# Mutating a minibinder against a Streptomyces DUF4192 family protein

The target is a DUF4192 family protein from Streptomyces.

Target sequence: MVSSEIILGLQDPQTRDAALSTGEGDDLPYERQLWGNLARRCVPPHTDKAPPLLTLLGWAAWRQGDTTTASHAFTDALDIYPGYTLAGLLLGEIRTECDPASILEVFRDEAARFTASRADLDTL

Starting binder sequence: MSKAEKLAKDAVKLVKKDDKESKDEFREALKDAFLELLDESGSIEEAAKKLRSYIKEVLETTGSSNSPDYHRVDFTLPLIAERYSYYNN

The predicted pose of the binder on its target:
């Protein structure tokens, strides 16, 4: 699988959200490197593909306790696309100093429910 | 108080019971309230934003703002609205 296929796949909110729920503690440094490398590959004219990767980078960093890197990554995503829903939500929550484990629990619960090919509101 | 706001407040009470059956009822109540707001506004984004605001206010007033229940409301509705918009547009 080539990097461009991974980047394009993560534009899909369902695929992106599945990635939020993965990764154990020992995997987080690898995930940070992966998402960071893929985000750097989003150069003009494809800069607009970076927000999902930057958000996954920030999420992995936050789970490691690196709130500085996380805040910068979420902000960078919003600089590219101010309406990017997930980055805005996570940036708002990181400022409350909440434990990201409580957010991870939500992501994992919802990932387990999302096995259908297309979301209706009844997947909630 | 609107019907949607009342439904959102009732859903928060279900979350505080904190058992599997109550969690499922919470999700159904939240979906029902979202659909009502969607009918009123005709905008997926506005419906999700308004419902989240109602429920966050109740959770903050009751001291529940850092619980998993808060994050379920805070994250689930906007992300579901995003998915709905992506796949239906």
């Amino acid at each position: 699988m080539v990097s461009s296929e991974i980047i394009l796949g993560l534009q899909d909110p369902q695929t992106r959200d599945a990635a939020l729920s993965t990764g154990e503690g020992d995997d987080l440094p690898y995930e940070r490197q992966l998402w960071g490398n893929l985000a750097r590959r989003c150069v003009p004219p494809h800069t607009d593909k970076a927000p999902p990767l930057l958000t996954l980078l920030g999420w992995a960093a936050w789970r490691q306790g690196d709130t500085t890197t996380a805040s910068h990554a979420f902000t960078d995503a919003l600089d590219i696309y101010p309406g990017y829903t997930l980055a805005g939500l996570l940036l708002g929550e990181i400022r409350t100093e909440c434990d990201p484990a409580s957010i991870l629990e939500v992501f994992r619960d919802e990932a387990a429910r999302f096995t259908a090919s297309r979301a209706d509101l009844d997947t909630l | 108080m609107s019907k949607a706001e009342k439904l959102a407040k009732d859903a928060v009470k279900l979350v505080k019971k904190d058992d599997k059956e109550s969690k499922d009822e919470f999700r159904e109540a939240l979906k029902d309230a979202f659909l009502e707001l969607l009918d009123e506004s005709g905008s997926i984004e506005e419906a999700a934003k308004k419902l989240r605001s109602y429920i966050k206010e109740v959770l903050e007033t009751t001291g529940s703002s850092n619980s998993p229940d808060y994050h379920r409301v805070d994250f689930t509705l906007p992300l579901i609205a995003e998915r709905y918009s992506y796949y239906n547009n």

All structures and binding effects here are computed rather than measured, and would need confirming by experiment.

## Round 1: S67R

Once S67R is made, the predicted interaction with the target is strengthened. S67, in the binder's helix 4, has no stable partner, whereas the long, positive arginine reaches target E93 and forms a salt bridge. Binder K23 and E28 also gain bridges to target E105 and R113, so better charge pairing is a likely explanation. This variant becomes the parent.

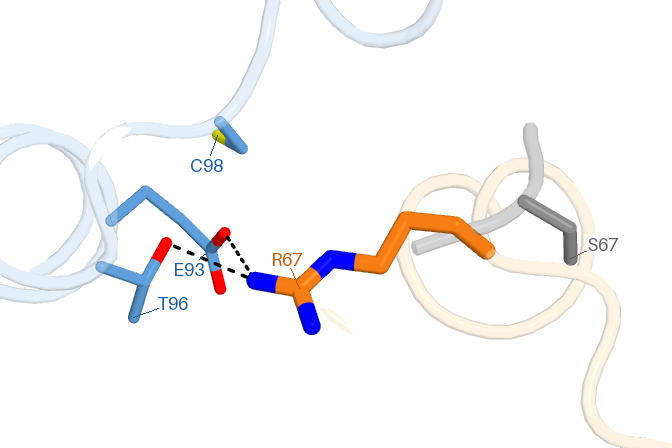
S67R beside target E93, T96 and C98, with the old side chain gray, the new one orange and target residues blue. These views use one predicted model apiece and draw its polar contacts as dashes; the text follows the consensus of the predictions, so the two can differ.

## Round 2: R27V and R72Y

For the R27V and R72Y variant, computed binding is weaker than the parent's. In helix 2, V27 still rests against target R113 but loses arginine's salt bridge to E110. In helix 4, Y72 trades bridges to target E105 and D109 for a hydrogen bond to R113. Both mutations take positive charge away from an acidic patch, so either could be responsible.

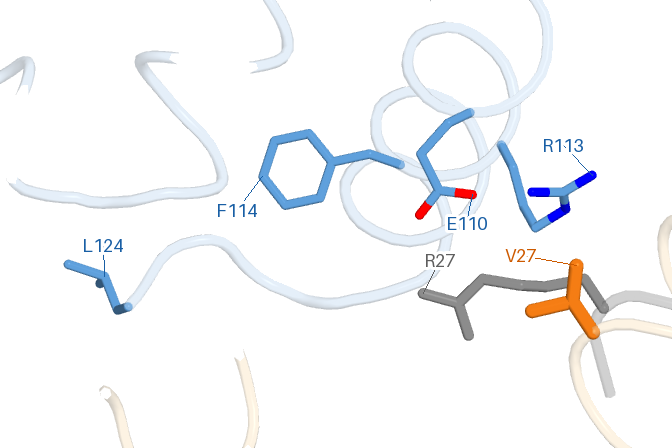
R27V with target E110, R113, F114 and L124.

## Round 3: R27Y

The R27Y variant, set against the parent, is predicted to be a roughly equivalent binder. Tyrosine only grazes target R113 and gives up the bridge to E110. However, binder K31 and R72 now pair with that glutamate, which may make up for the loss. The parent keeps R27.

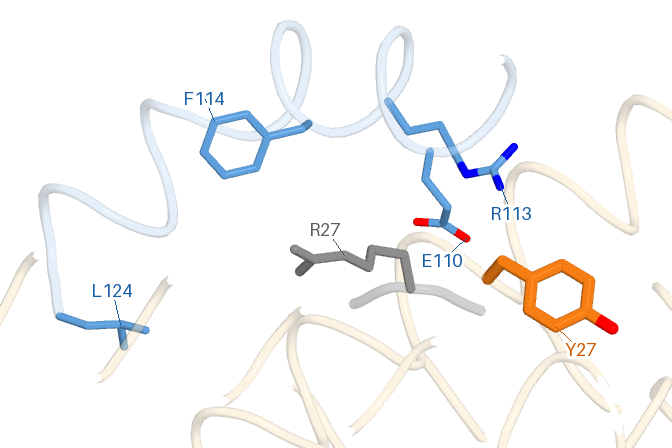
R27Y near target E110, R113, F114 and L124.

## Round 4: P68Q

The sequence containing P68Q is modelled to bind about as tightly as the parent. This helix 4 proline lies against target S102, and glutamine keeps that contact while adding hydrogen bonds to the serine's side chain and backbone. Binder R72 loses its packing against target V106, perhaps cancelling the gain. The mutation is not kept.

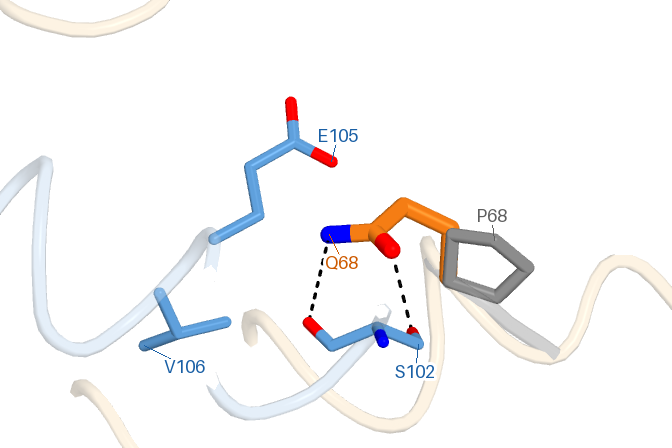
P68Q with target S102, E105 and V106.

## Round 5: P68L

Once P68L is introduced, the prediction is for a probably weaker binder. Leucine touches target E105 as well as S102, but its nonpolar side chain cannot hydrogen-bond to either. The bridge from binder D24 to target R113 also disappears, which may contribute. P68 stays.

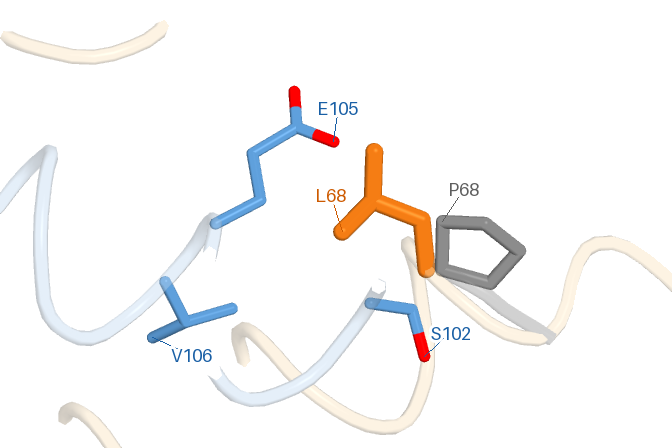
P68L beside target S102, E105 and V106.

## Round 6: R27Q

When it comes to R27Q, predicted binding gets worse. Glutamine preserves the packing against target R113, but its neutral amide cannot form a salt bridge with E110. Unlike in round 3, no other binder residue picks up that bridge, which suggests that the uncompensated loss is what matters.

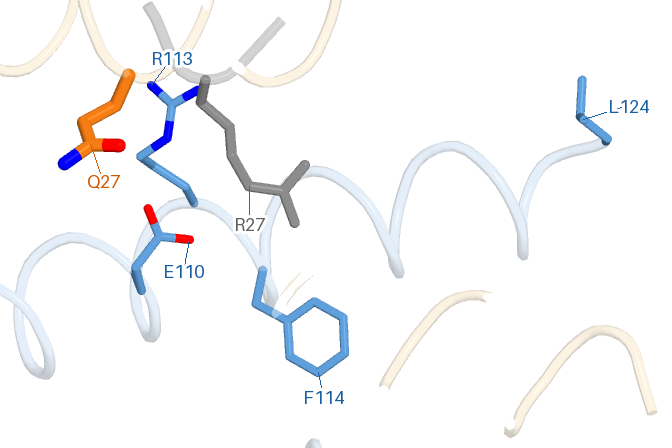
R27Q with target E110, R113, F114 and L124.

## Round 7: R27A and R67T

Once R27A and R67T are made, the modelled interaction is undermined. A27 still touches target R113 but has no bridge to E110, and the short T67 loses the bridge to target E93. Two acidic residues each lose an arginine partner, and the cost cannot be divided between the mutations.

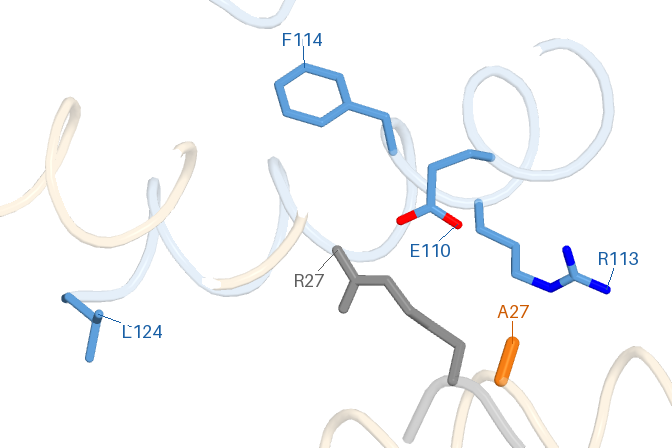
R27A near target E110, R113, F114 and L124.

## Round 8: F75L and Y87N

For the F75L and Y87N variant, predicted binding is far weaker than the parent's, and no reliable bound arrangement emerges. Both positions are in helix 4. In the parent, F75 nestles among target L86, L89, L90, E93, I103 and F107, while Y87 hydrogen-bonds to target D12 and Q14. Leucine may underfill the mostly hydrophobic pocket, and asparagine may be too short to reach tyrosine's partners.

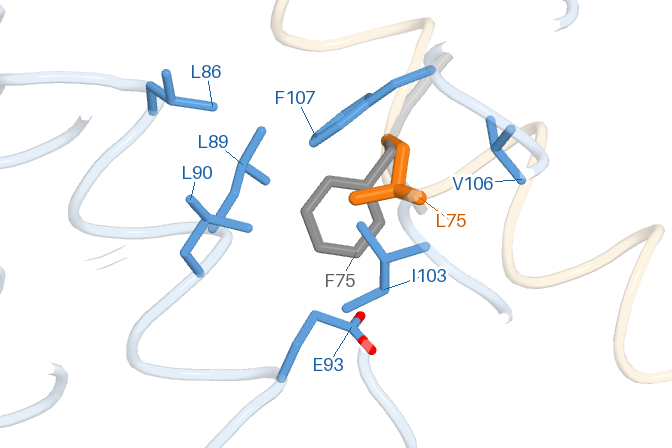
F75L among target L86, L89, L90, E93, I103, V106 and F107.

## Round 9: K23E

Set against the parent, the K23E variant is expected to be a much weaker binder. K23, in helix 2, forms salt bridges with target E105 and D109. The variant cannot be placed on the target with confidence, but repulsion is a plausible cause, since glutamate would face two other carboxylates.

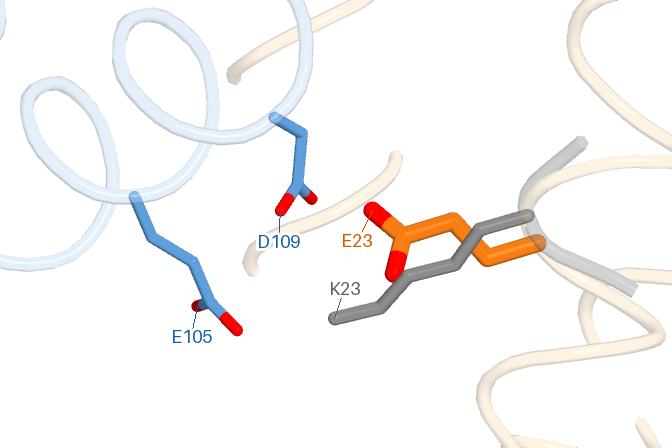
K23E laid onto the parent's pose, with target E105 and D109.

## Round 10: F75W

The sequence containing F75W is predicted to bind far more loosely, with no trustworthy model of the complex. Tryptophan is still aromatic, but its larger ring system may not fit where phenylalanine sits between the target's leucines, I103 and F107. This single mutation shows that position 75 is sensitive in its own right.

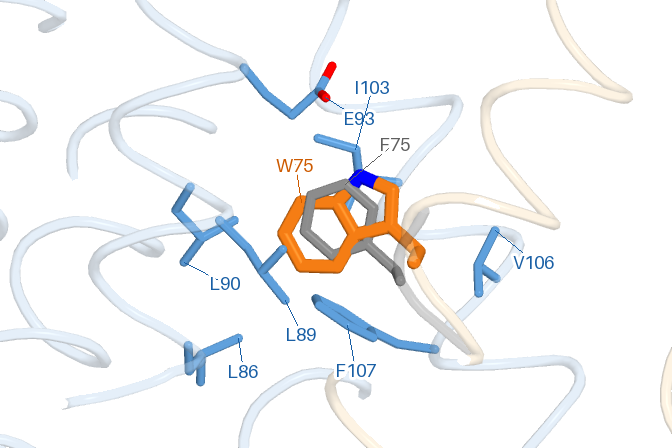
F75W among target L86, L89, L90, E93, I103, V106 and F107.

## Round 11: P68H and Y86L

Once P68H and Y86L are introduced, the design is computed to be a weaker binder. H68 adds a hydrogen bond to target S102 and contact with E105. Farther along helix 4, Y86 covers target Q11, D12 and P13, while leucine reaches only P13. Losing the broad ring could explain the result, although histidine may share the blame.

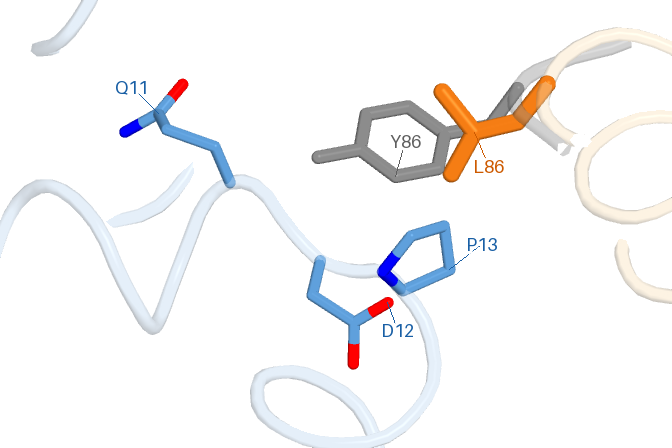
Y86L with target Q11, D12 and P13.

## Round 12: R27A and H71L

With R27A and H71L, modelled binding gets worse. Alanine again removes the bridge to target E110. In helix 4, L71 fits against target E93, C98, S102 and I103, but cannot make histidine's hydrogen bonds to E93 and S102. Both mutations sacrifice polar interactions, and neither is tested alone.

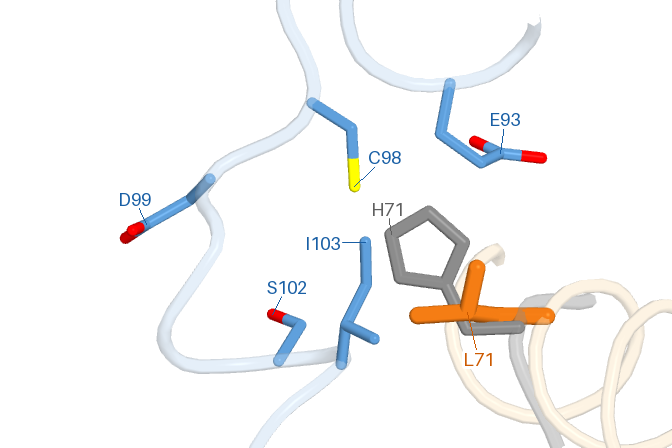
H71L among target E93, C98, D99, S102 and I103.

## Round 13: Y84F

Once Y84F is made, the predicted interaction is severely undermined, leaving the binder's placement uncertain. Binder Y84, in helix 4, touches only target L124, and phenylalanine lacks just the hydroxyl. The contacts do not explain so large an effect. The parent still carries S67R alone.

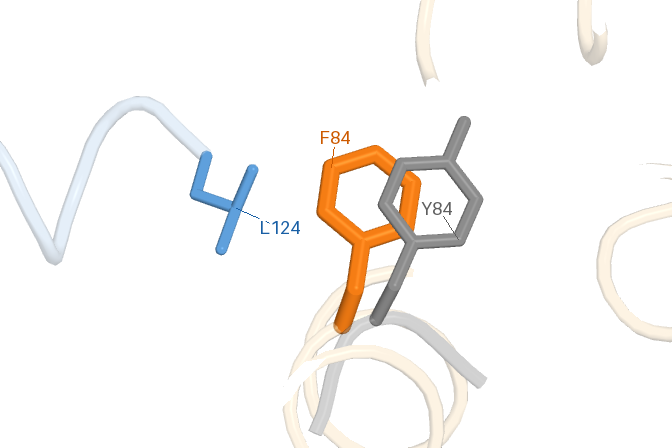
Y84F beside target L124.

## Round 14: E82D

For the E82D variant, computed binding is far stronger than the parent's. This helix 4 acid becomes one methylene shorter, yet keeps its salt bridge to target R16 and its packing against P13. Elsewhere, binder K23, F75 and L79 gain packing against target D109, V106 and D17, respectively. The shorter side chain may let the binder settle closer, though its own contacts do not account for the size of the gain. E82D joins S67R in the parent.

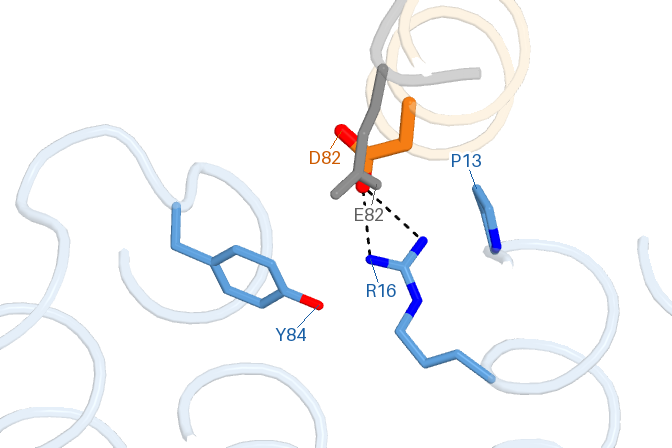
E82D with the target's P13, R16 and Y84.

## Round 15: R27V

The R27V variant, set against the new parent, is predicted to be a much weaker binder. Valine keeps contact with target R113 but loses both the packing and the salt bridge with E110. Binder E28, K31 and F75 also lose contacts with target R113, L124 and V106, respectively. Nothing replaces the bridge, and the wider losses suggest that arginine helps seat its neighbours.

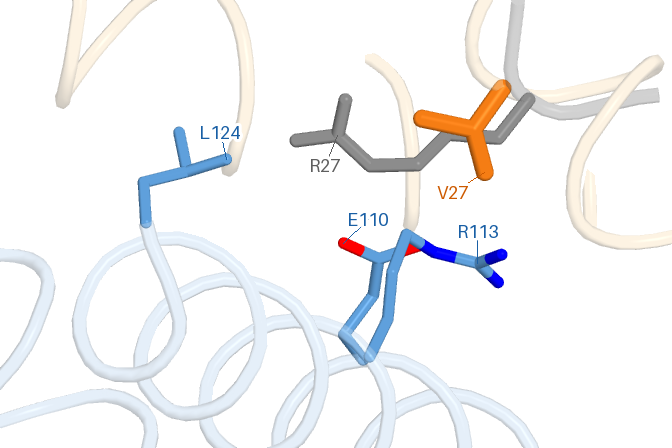
R27V near target E110, R113 and L124.

## Round 16: I44V and P78F

The sequence containing I44V and P78F is modelled to bind more tightly. Position 44, in helix 3, makes no lasting target contact with either side chain. In helix 4, P78 touches only target L89, whereas phenylalanine spreads across R16, T85, L86 and L89. That added packing is a plausible source of the gain, but neither mutation is tested separately. Both are carried forward.

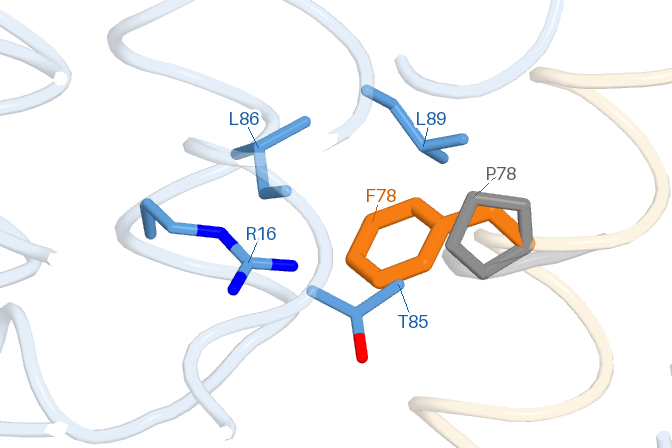
P78F with target R16, T85, L86 and L89.

## Round 17: R27Y

When it comes to R27Y in this parent, predicted binding gets worse. Here R27 bridges to target E110, lies against R113 and F114, and hydrogen-bonds to the backbone of L124. Tyrosine offers only packing against target E110 and R113. The substitute bridges of round 3 do not appear, which may be why the same mutation now carries a cost.

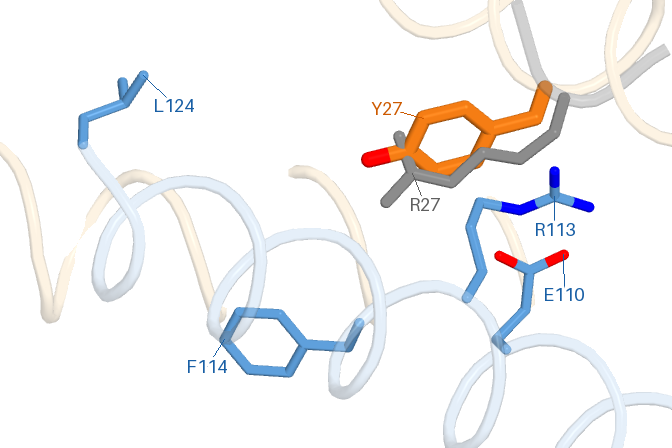
R27Y beside target E110, R113, F114 and L124.

## The best design

The best design carries I44V, S67R, P78F and E82D. It is predicted to bind far better than the starting sequence, with a confidently modelled interface.

Final sequence: MSKAEKLAKDAVKLVKKDDKESKDEFREALKDAFLELLDESGSVEEAAKKLRSYIKEVLETTGSSNRPDYHRVDFTLFLIADRYSYYNN

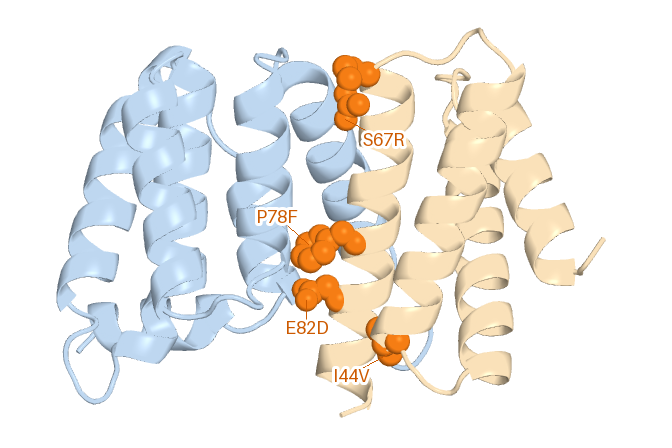
The final complex, with the target pale blue, the binder pale orange and the I44V, S67R, P78F and E82D side chains as orange spheres.

## What this target wants from a binder

The predictions favor a hydrophobic centre on binder helix 4, surrounded by matched charges. Phenylalanine suits position 75, in the pocket lined by target L86, L89, L90, I103, V106 and F107, and binder F78 extends that packing. Nearby, binder H71 supplies hydrogen bonds, while Y86 and Y87 meet the target around D12. These three look worth keeping, although they are only changed alongside other mutations.

Around the centre, the models favor long, positive side chains facing the target's acids: binder K23 for E105 and D109, R27 for E110, and R67 for E93. Opposite target R16, they prefer aspartate to glutamate at binder position 82.

On the binder, the predictions argue against reversing the charge at 23, enlarging F75 to tryptophan, removing the Y84 hydroxyl, or replacing R27 without another partner for target E110. Position 68 tolerates glutamine but probably not leucine, and extra hydrogen bonds there bring no clear predicted gain.